User: The target is an ATP-binding protein from Succinimonas, and the starting design is an 81-residue minibinder.

Target: MITIQIPASMEQILVLRKNISEALPEQYRELTFKAELITEELLTNICKYAKNDTTLKVSFACGMSFIDRHPAFLIELADTGNEHNPFIHLKTSGIEGSIEERSIGGVGLHLVEEMASHFVYSWVDSKNKIQIFLNVE

Starting design: SELERRLERELQEIARKHPDAPVNEMVDLFRDRFLKLKEKLVEKEGVDAEEFYRAFLRIARRNLRRHLIGKKRRERARRRQ

How does the binder sit?

Model: The structures and binding changes described here are all computed, not measured. Binder helices 2 and 3 form the interface. On helix 2, Met26, Leu29 and Phe30 gather around target Phe33, while Leu37 and Leu41 lie against target His110. Helix 3 covers target Val107, then presents Arg62, Asn63 and Arg66 to the target's acidic Glu40 and Glu41.

User: Should L37S be considered a gain-of-binding variant?

Model: No, it is predicted to lose binding. Binder Leu37 rests against target His110, Leu111 and Glu114. The variant has no reliable pose, but small, polar serine probably leaves that surface uncovered. The start remains the working design.

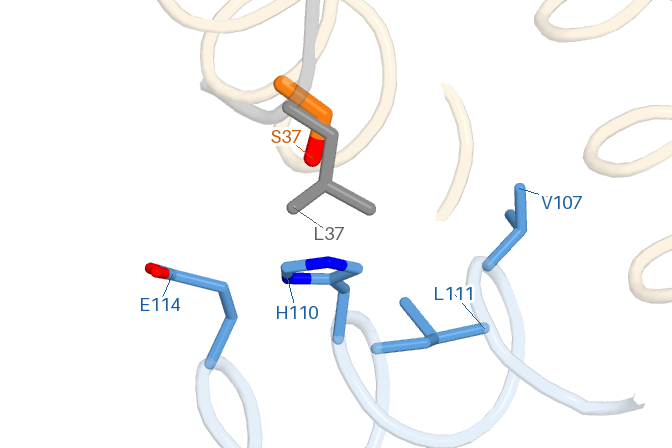
L37S overlaid on the earlier pose near target His110, Leu111 and Glu114, with the old side chain gray, the new one orange and target residues blue. Only one of the repeated predictions is pictured each time, with dashes for its possible hydrogen bonds; the text follows the consensus of the predictions, so the two can differ.

User: Does A55R/R62F outperform the working design?

Model: No, it is predicted to underperform. On binder helix 3, Ala55 touches target Val107, and Arg62 forms salt bridges with target Glu40 and Glu41. The variant cannot be placed with confidence. Arginine may crowd the valine, and phenylalanine cannot pair with acids, so either substitution could be responsible.

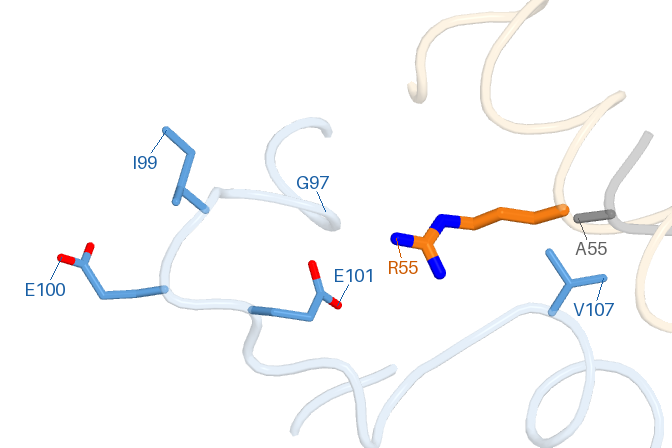
A55R beside target Ile99, Glu100 and Val107.

User: What's K40R/N63E likely to do to binding?

Model: Diminish it, according to the prediction. Binder Lys40 pairs with target Glu113, and binder Asn63 hydrogen-bonds to target Glu41. The new contacts are uncertain. Arginine preserves the charge, whereas glutamate brings an acid toward other acids, making repulsion a plausible but unisolated cause.

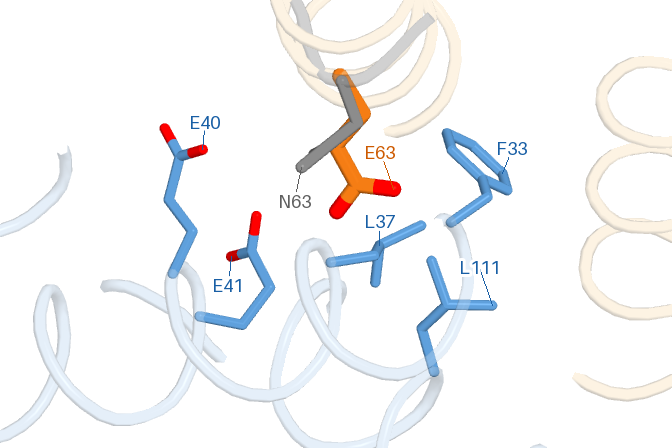
N63E overlaid on the earlier pose, near target Leu37, Glu40 and Glu41.

User: Does R66Y/G70E impair binding?

Model: No, it improves predicted binding and becomes the working design. Binder Arg66 has a salt bridge to target Glu40 and a backbone hydrogen bond with target Arg17. Tyrosine instead lies against both and reaches target Ile13. Binder Glu70 grazes target Leu14 and Lys18, where glycine has no steady contact. Nearby, binder Ile69 meets target Leu14, and binder Asn63 switches its hydrogen bond from target Glu41 to Glu40. The ring may suit this partly nonpolar patch, though the credit belongs to the pair.

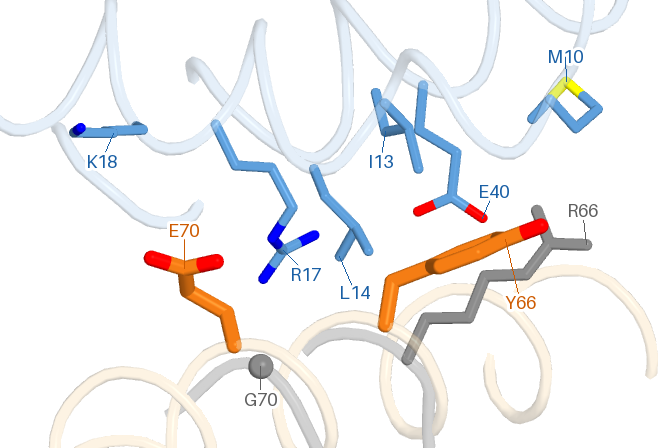
R66Y/G70E near target Ile13, Leu14, Arg17 and Glu40, with the old binder overlaid on the new pose.

User: Is L41G/E45T a gain-of-binding variant?

Model: No, the predicted loss is large. On binder helix 2, Leu41 leans on target His110, while Glu45 only brushes target Ser93. No dependable pose emerges. Glycine removes the packing side chain and tends to destabilize helices, which could explain the loss, although threonine is also a poor helix former.

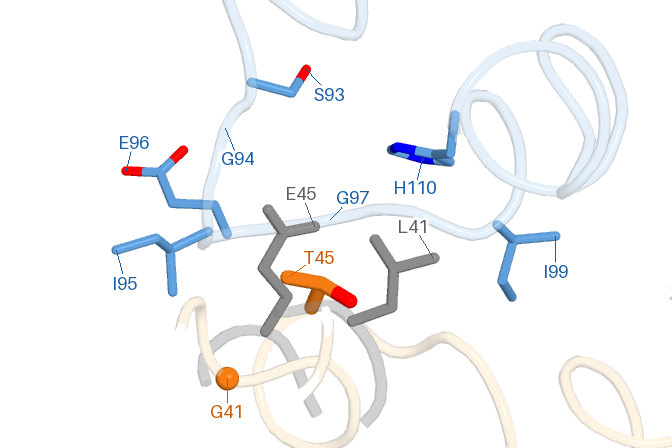
L41G/E45T near target Ser93, Ile99 and His110.

User: Does N63R bind better than the working design?

Model: No, it is expected to bind worse. Binder Asn63 touches target Leu37 and hydrogen-bonds to target Glu40. Arginine makes salt bridges with target Glu36 and Glu40 but approaches the positive target Arg17. Binder Tyr66 also trades its packing on Arg17 for a backbone hydrogen bond. Repulsion and crowding may outweigh the new charge pairs.

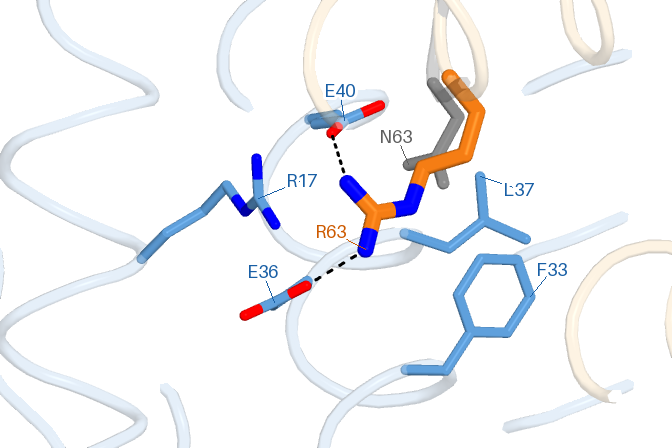
N63R among target Arg17, Glu36, Leu37 and Glu40.

User: What is M26L/R33E likely to do?

Model: Sharply diminish predicted binding. Binder Met26 touches target Phe33. Binder Arg33, although near the positive target Lys34, lies across target Leu111 and Met115 and pairs with Glu114. Without a trustworthy pose, the cause stays open: glutamate may repel target Glu114, or branched leucine may fit the phenylalanine poorly.

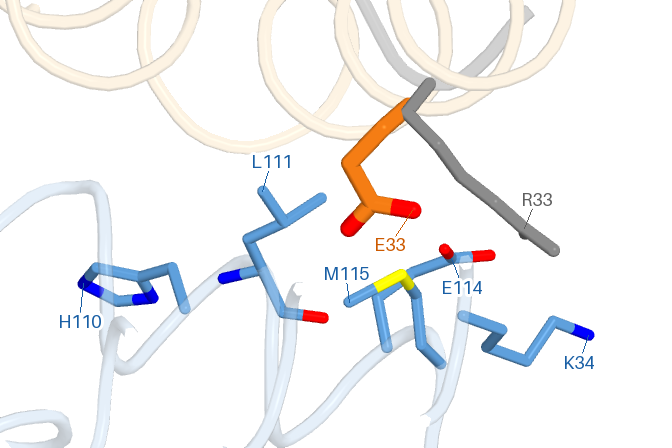
R33E overlaid on the earlier pose, near target Lys34, Glu114 and Met115.

User: Does R62K impair binding?

Model: Yes, modelled binding is severely impaired. Binder Arg62 bridges to target Glu40 and Glu41, and the lysine variant finds no convincing placement. Since the charge is unchanged, arginine's reach and broad hydrogen-bonding head probably matter here.

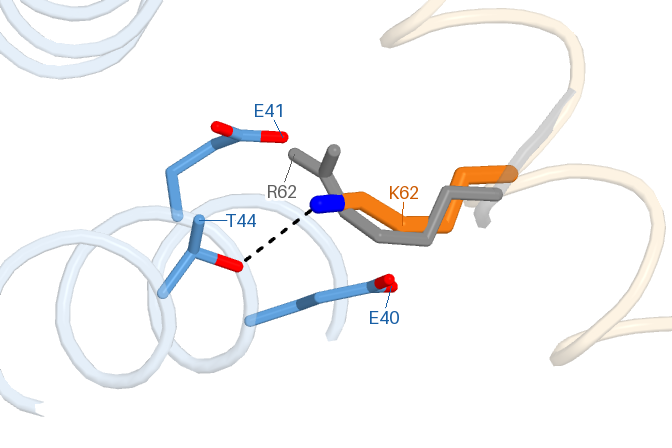
R62K beside target Glu40, Glu41 and Thr44.

User: Should F52I/N63S count as a gain of binding?

Model: Yes, the predicted gain is large, and both substitutions are carried forward. Binder Ile52 touches target Val107, as phenylalanine does. Binder Ser63 only skims target Arg17, Leu37 and Glu40, giving up asparagine's hydrogen bond. Elsewhere, binder Glu51 gains a hydrogen bond to target Ser98, binder Phe56 replaces Ile59 against target Val107, and binder Glu70 meets target Leu14. Smaller side chains may let helix 3 settle better, but this round cannot apportion the gain.

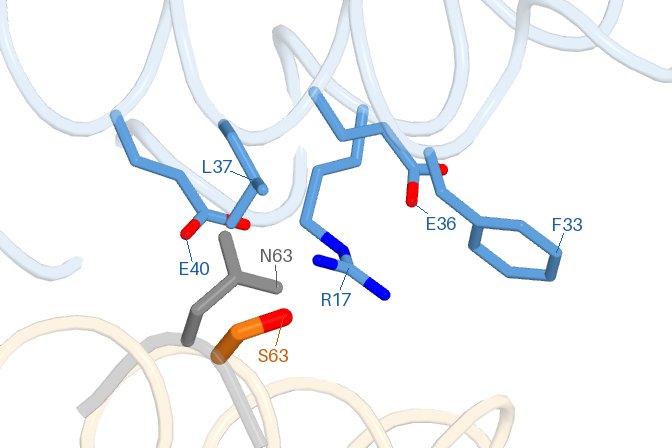
N63S near target Arg17, Leu37 and Glu40.

User: Does P22I/L41T outperform that working design?

Model: No, it falls far behind in the predictions. Binder Pro22, in a loop, touches target Phe33, and binder Leu41 contacts target Ile99 and His110. The variant's placement is unresolved. Losing proline may loosen the loop, while threonine offers less nonpolar reach than leucine.

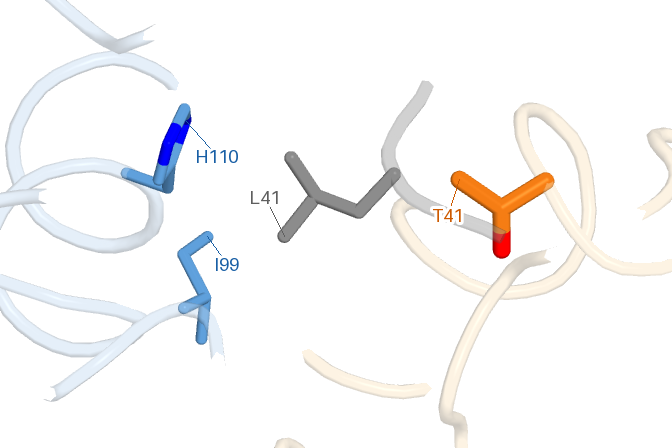
L41T overlaid on the earlier pose, beside target Ile99 and His110.

User: What's E51W/I59M likely to do to binding?

Model: Likely nothing: computed binding is about the same, so the pair is not kept. Binder Glu51 hydrogen-bonds to target Ser98 and the Ile99 backbone, whereas tryptophan rests on target Glu100, Ser103 and Ile104. Binder Met59 firms up isoleucine's glancing contacts with target Leu37, Glu41, Gly108 and Leu111. Other packing on target Ile99 and Val107 disappears, so gains and losses may cancel.

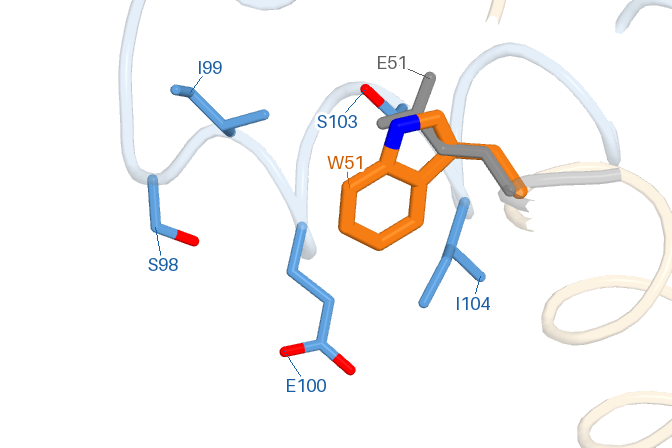
E51W near target Ser98, Ile99, Glu100 and Ile104.

User: Does E45A impair binding?

Model: No, predicted binding is left intact. Binder Glu45 touches target Lys91, while alanine has no lasting partner, suggesting that this contact contributes little. The working design keeps glutamate.

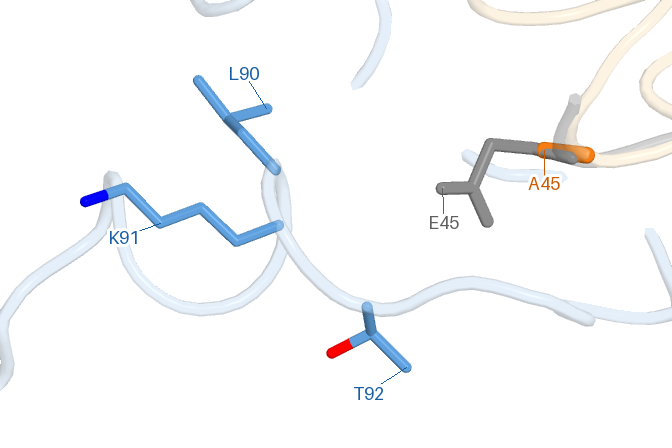
E45A near target Leu90, Lys91 and Thr92.

User: Is F30T/E51L a gain-of-binding variant?

Model: No, it is predicted to lose heavily. Binder Phe30 sits against target Leu37, and binder Glu51 hydrogen-bonds to target Ser98 and Ile99. No reliable structure is available for the variant. Threonine shrinks a hydrophobic contact, and leucine's side chain cannot make those bonds, so both may contribute.

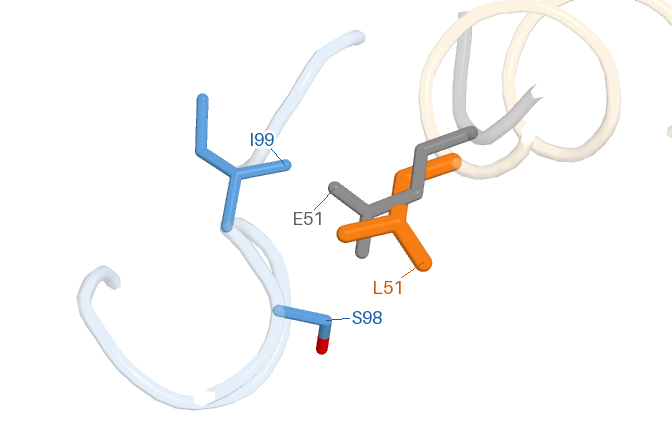
E51L overlaid on the earlier pose, beside target Ser98 and Ile99.

User: Does R33A outperform the working design?

Model: Yes, it is predicted to, and it becomes the working design. Binder Arg33 contacts target Leu111 and Glu114 but sits near the positive target Lys34. Alanine barely reaches Leu111. Binder Leu29, Lys36 and Tyr66 gain packing on target Leu37, Glu114 and Glu40 respectively, although binder Arg58 and Arg62 lose salt bridges to target Glu100 and Glu40. A small, neutral residue plausibly relieves repulsion from Lys34 without putting an acid beside Glu114, as the earlier glutamate would.

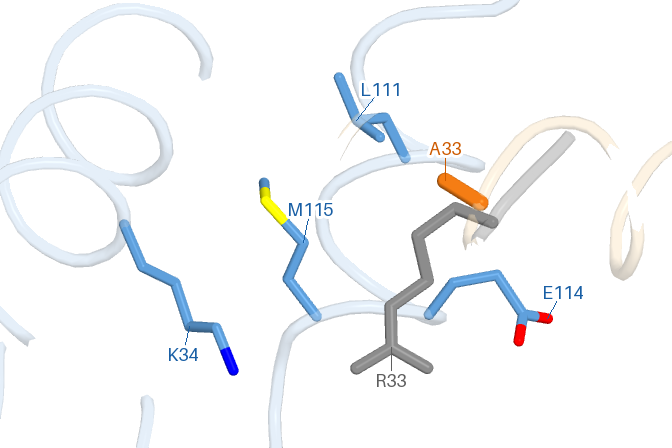
R33A near target Lys34, Leu111 and Glu114.

User: What is E51K/I52F likely to do?

Model: Diminish binding, by the prediction. Binder Glu51 hydrogen-bonds to the backbone of target Ile99 and Glu100, whereas lysine touches target Ile104 instead. Restoring binder Phe52 strengthens a marginal contact with target Val107, but binder Leu29 and Phe30 lose target Leu37 and Leu111 respectively. Either the missing hydrogen bonds or the returning bulk could be the cause.

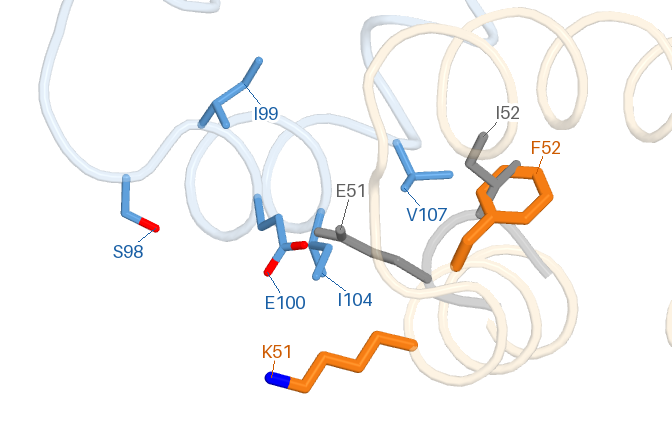
E51K/I52F near target Ile99, Glu100, Ile104 and Val107.

User: Does Q12E impair binding?

Model: No, binding is expected to stay about the same. Position 12 is on binder helix 1, and neither side chain steadily contacts the target, which probably explains the indifference. Glutamine stays.

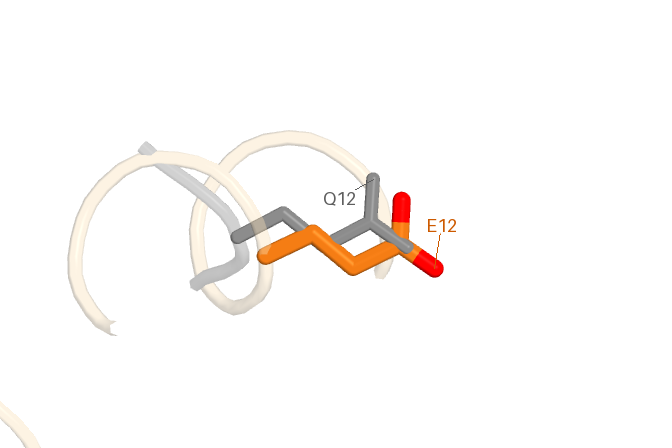
Q12E, with no target residue close enough to draw.

User: Should L29Q be considered a gain of binding?

Model: No, it brings a large predicted loss. Binder Leu29 nestles among target Phe33, Lys34, Leu37 and Met115, and glutamine retains only Phe33. Binder Pro22, Phe30 and Leu37 also lose contacts. A polar amide seems poorly suited to this largely hydrophobic patch.

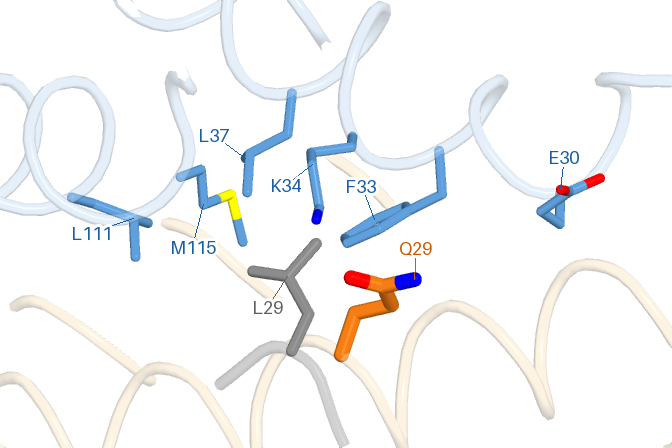
L29Q among target Phe33, Lys34, Leu37 and Met115.

User: Does E45L outperform the working design?

Model: No, they are predicted to perform alike, so glutamate stays. Binder Glu45 now forms a salt bridge with target Arg102. Leucine exchanges it for a backbone hydrogen bond, and binder Arg62 regains its bridge to target Glu40. As with alanine, the side chain at 45 appears to matter little.

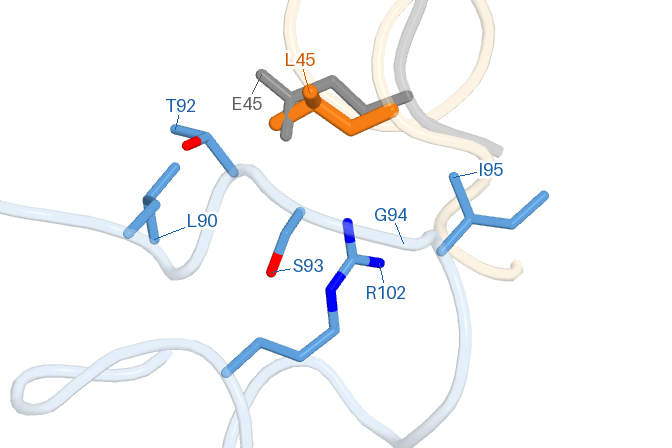
E45L near target Thr92, Ser93 and Arg102.

User: What's L37Y/H67S likely to do to binding?

Model: It is predicted to diminish it. Binder Leu37 contacts target His110 and Glu114, while tyrosine keeps His110 and swaps Glu114 for Val107. Binder Ser67 hydrogen-bonds to target Arg17, which histidine only grazes. However, binder Lys40 loses its bridge to target Glu114, and binder Leu29 leaves target Leu37. The larger ring may displace helix 2, though its effect is not isolated.

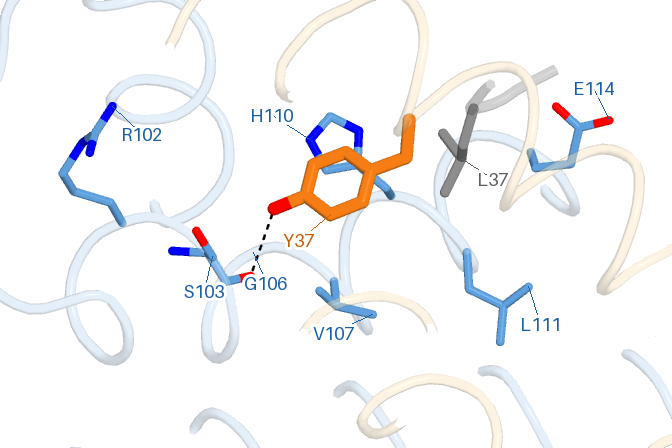
L37Y near target Val107, His110 and Glu114.

User: Which design comes out best overall?

Model: The one carrying R33A/F52I/N63S/R66Y/G70E. It is predicted to bind far better than the start, with a confidently modelled interface.

Final design: SELERRLERELQEIARKHPDAPVNEMVDLFRDAFLKLKEKLVEKEGVDAEEIYRAFLRIARRSLRYHLIEKKRRERARRRQ

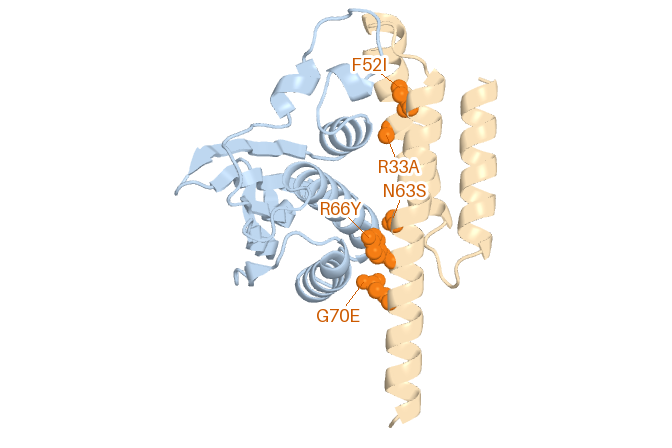
The final complex, with the target pale blue, the binder pale orange and side chains that differ from the start as orange spheres.

User: What does this target want from a binder?

Model: The predictions favor a hydrophobic face on binder helix 2, with Met26, Leu29 and Phe30 around target Phe33, and Leu37 and Leu41 against target His110. The evidence is clearest for the leucines at 29 and 37, where single polar substitutions cost predicted binding. Between them, binder position 33 does best with small, neutral alanine.

On helix 3, they favor Arg62 facing target Glu41 and Tyr66 spread over target Met10, Ile13, Leu14 and Arg17. They also favor compact Ser63, which hydrogen-bonds to target Glu40 in the final model. Support for Tyr66 is shared with binder Glu70, and that for Ser63 with binder Ile52. Binder Glu51 engages the target backbone at Ile99 and Glu100, though tryptophan is tolerated there alongside Met59. Binder positions 12 and 45 appear permissive.

The predictions argue against lysine at binder position 62, arginine at 63 and polar replacements for the interface leucines, and less directly against acids at 33 or 63. They favor preserving hydrophobic packing and fit over adding salt bridges, especially where a like charge sits nearby.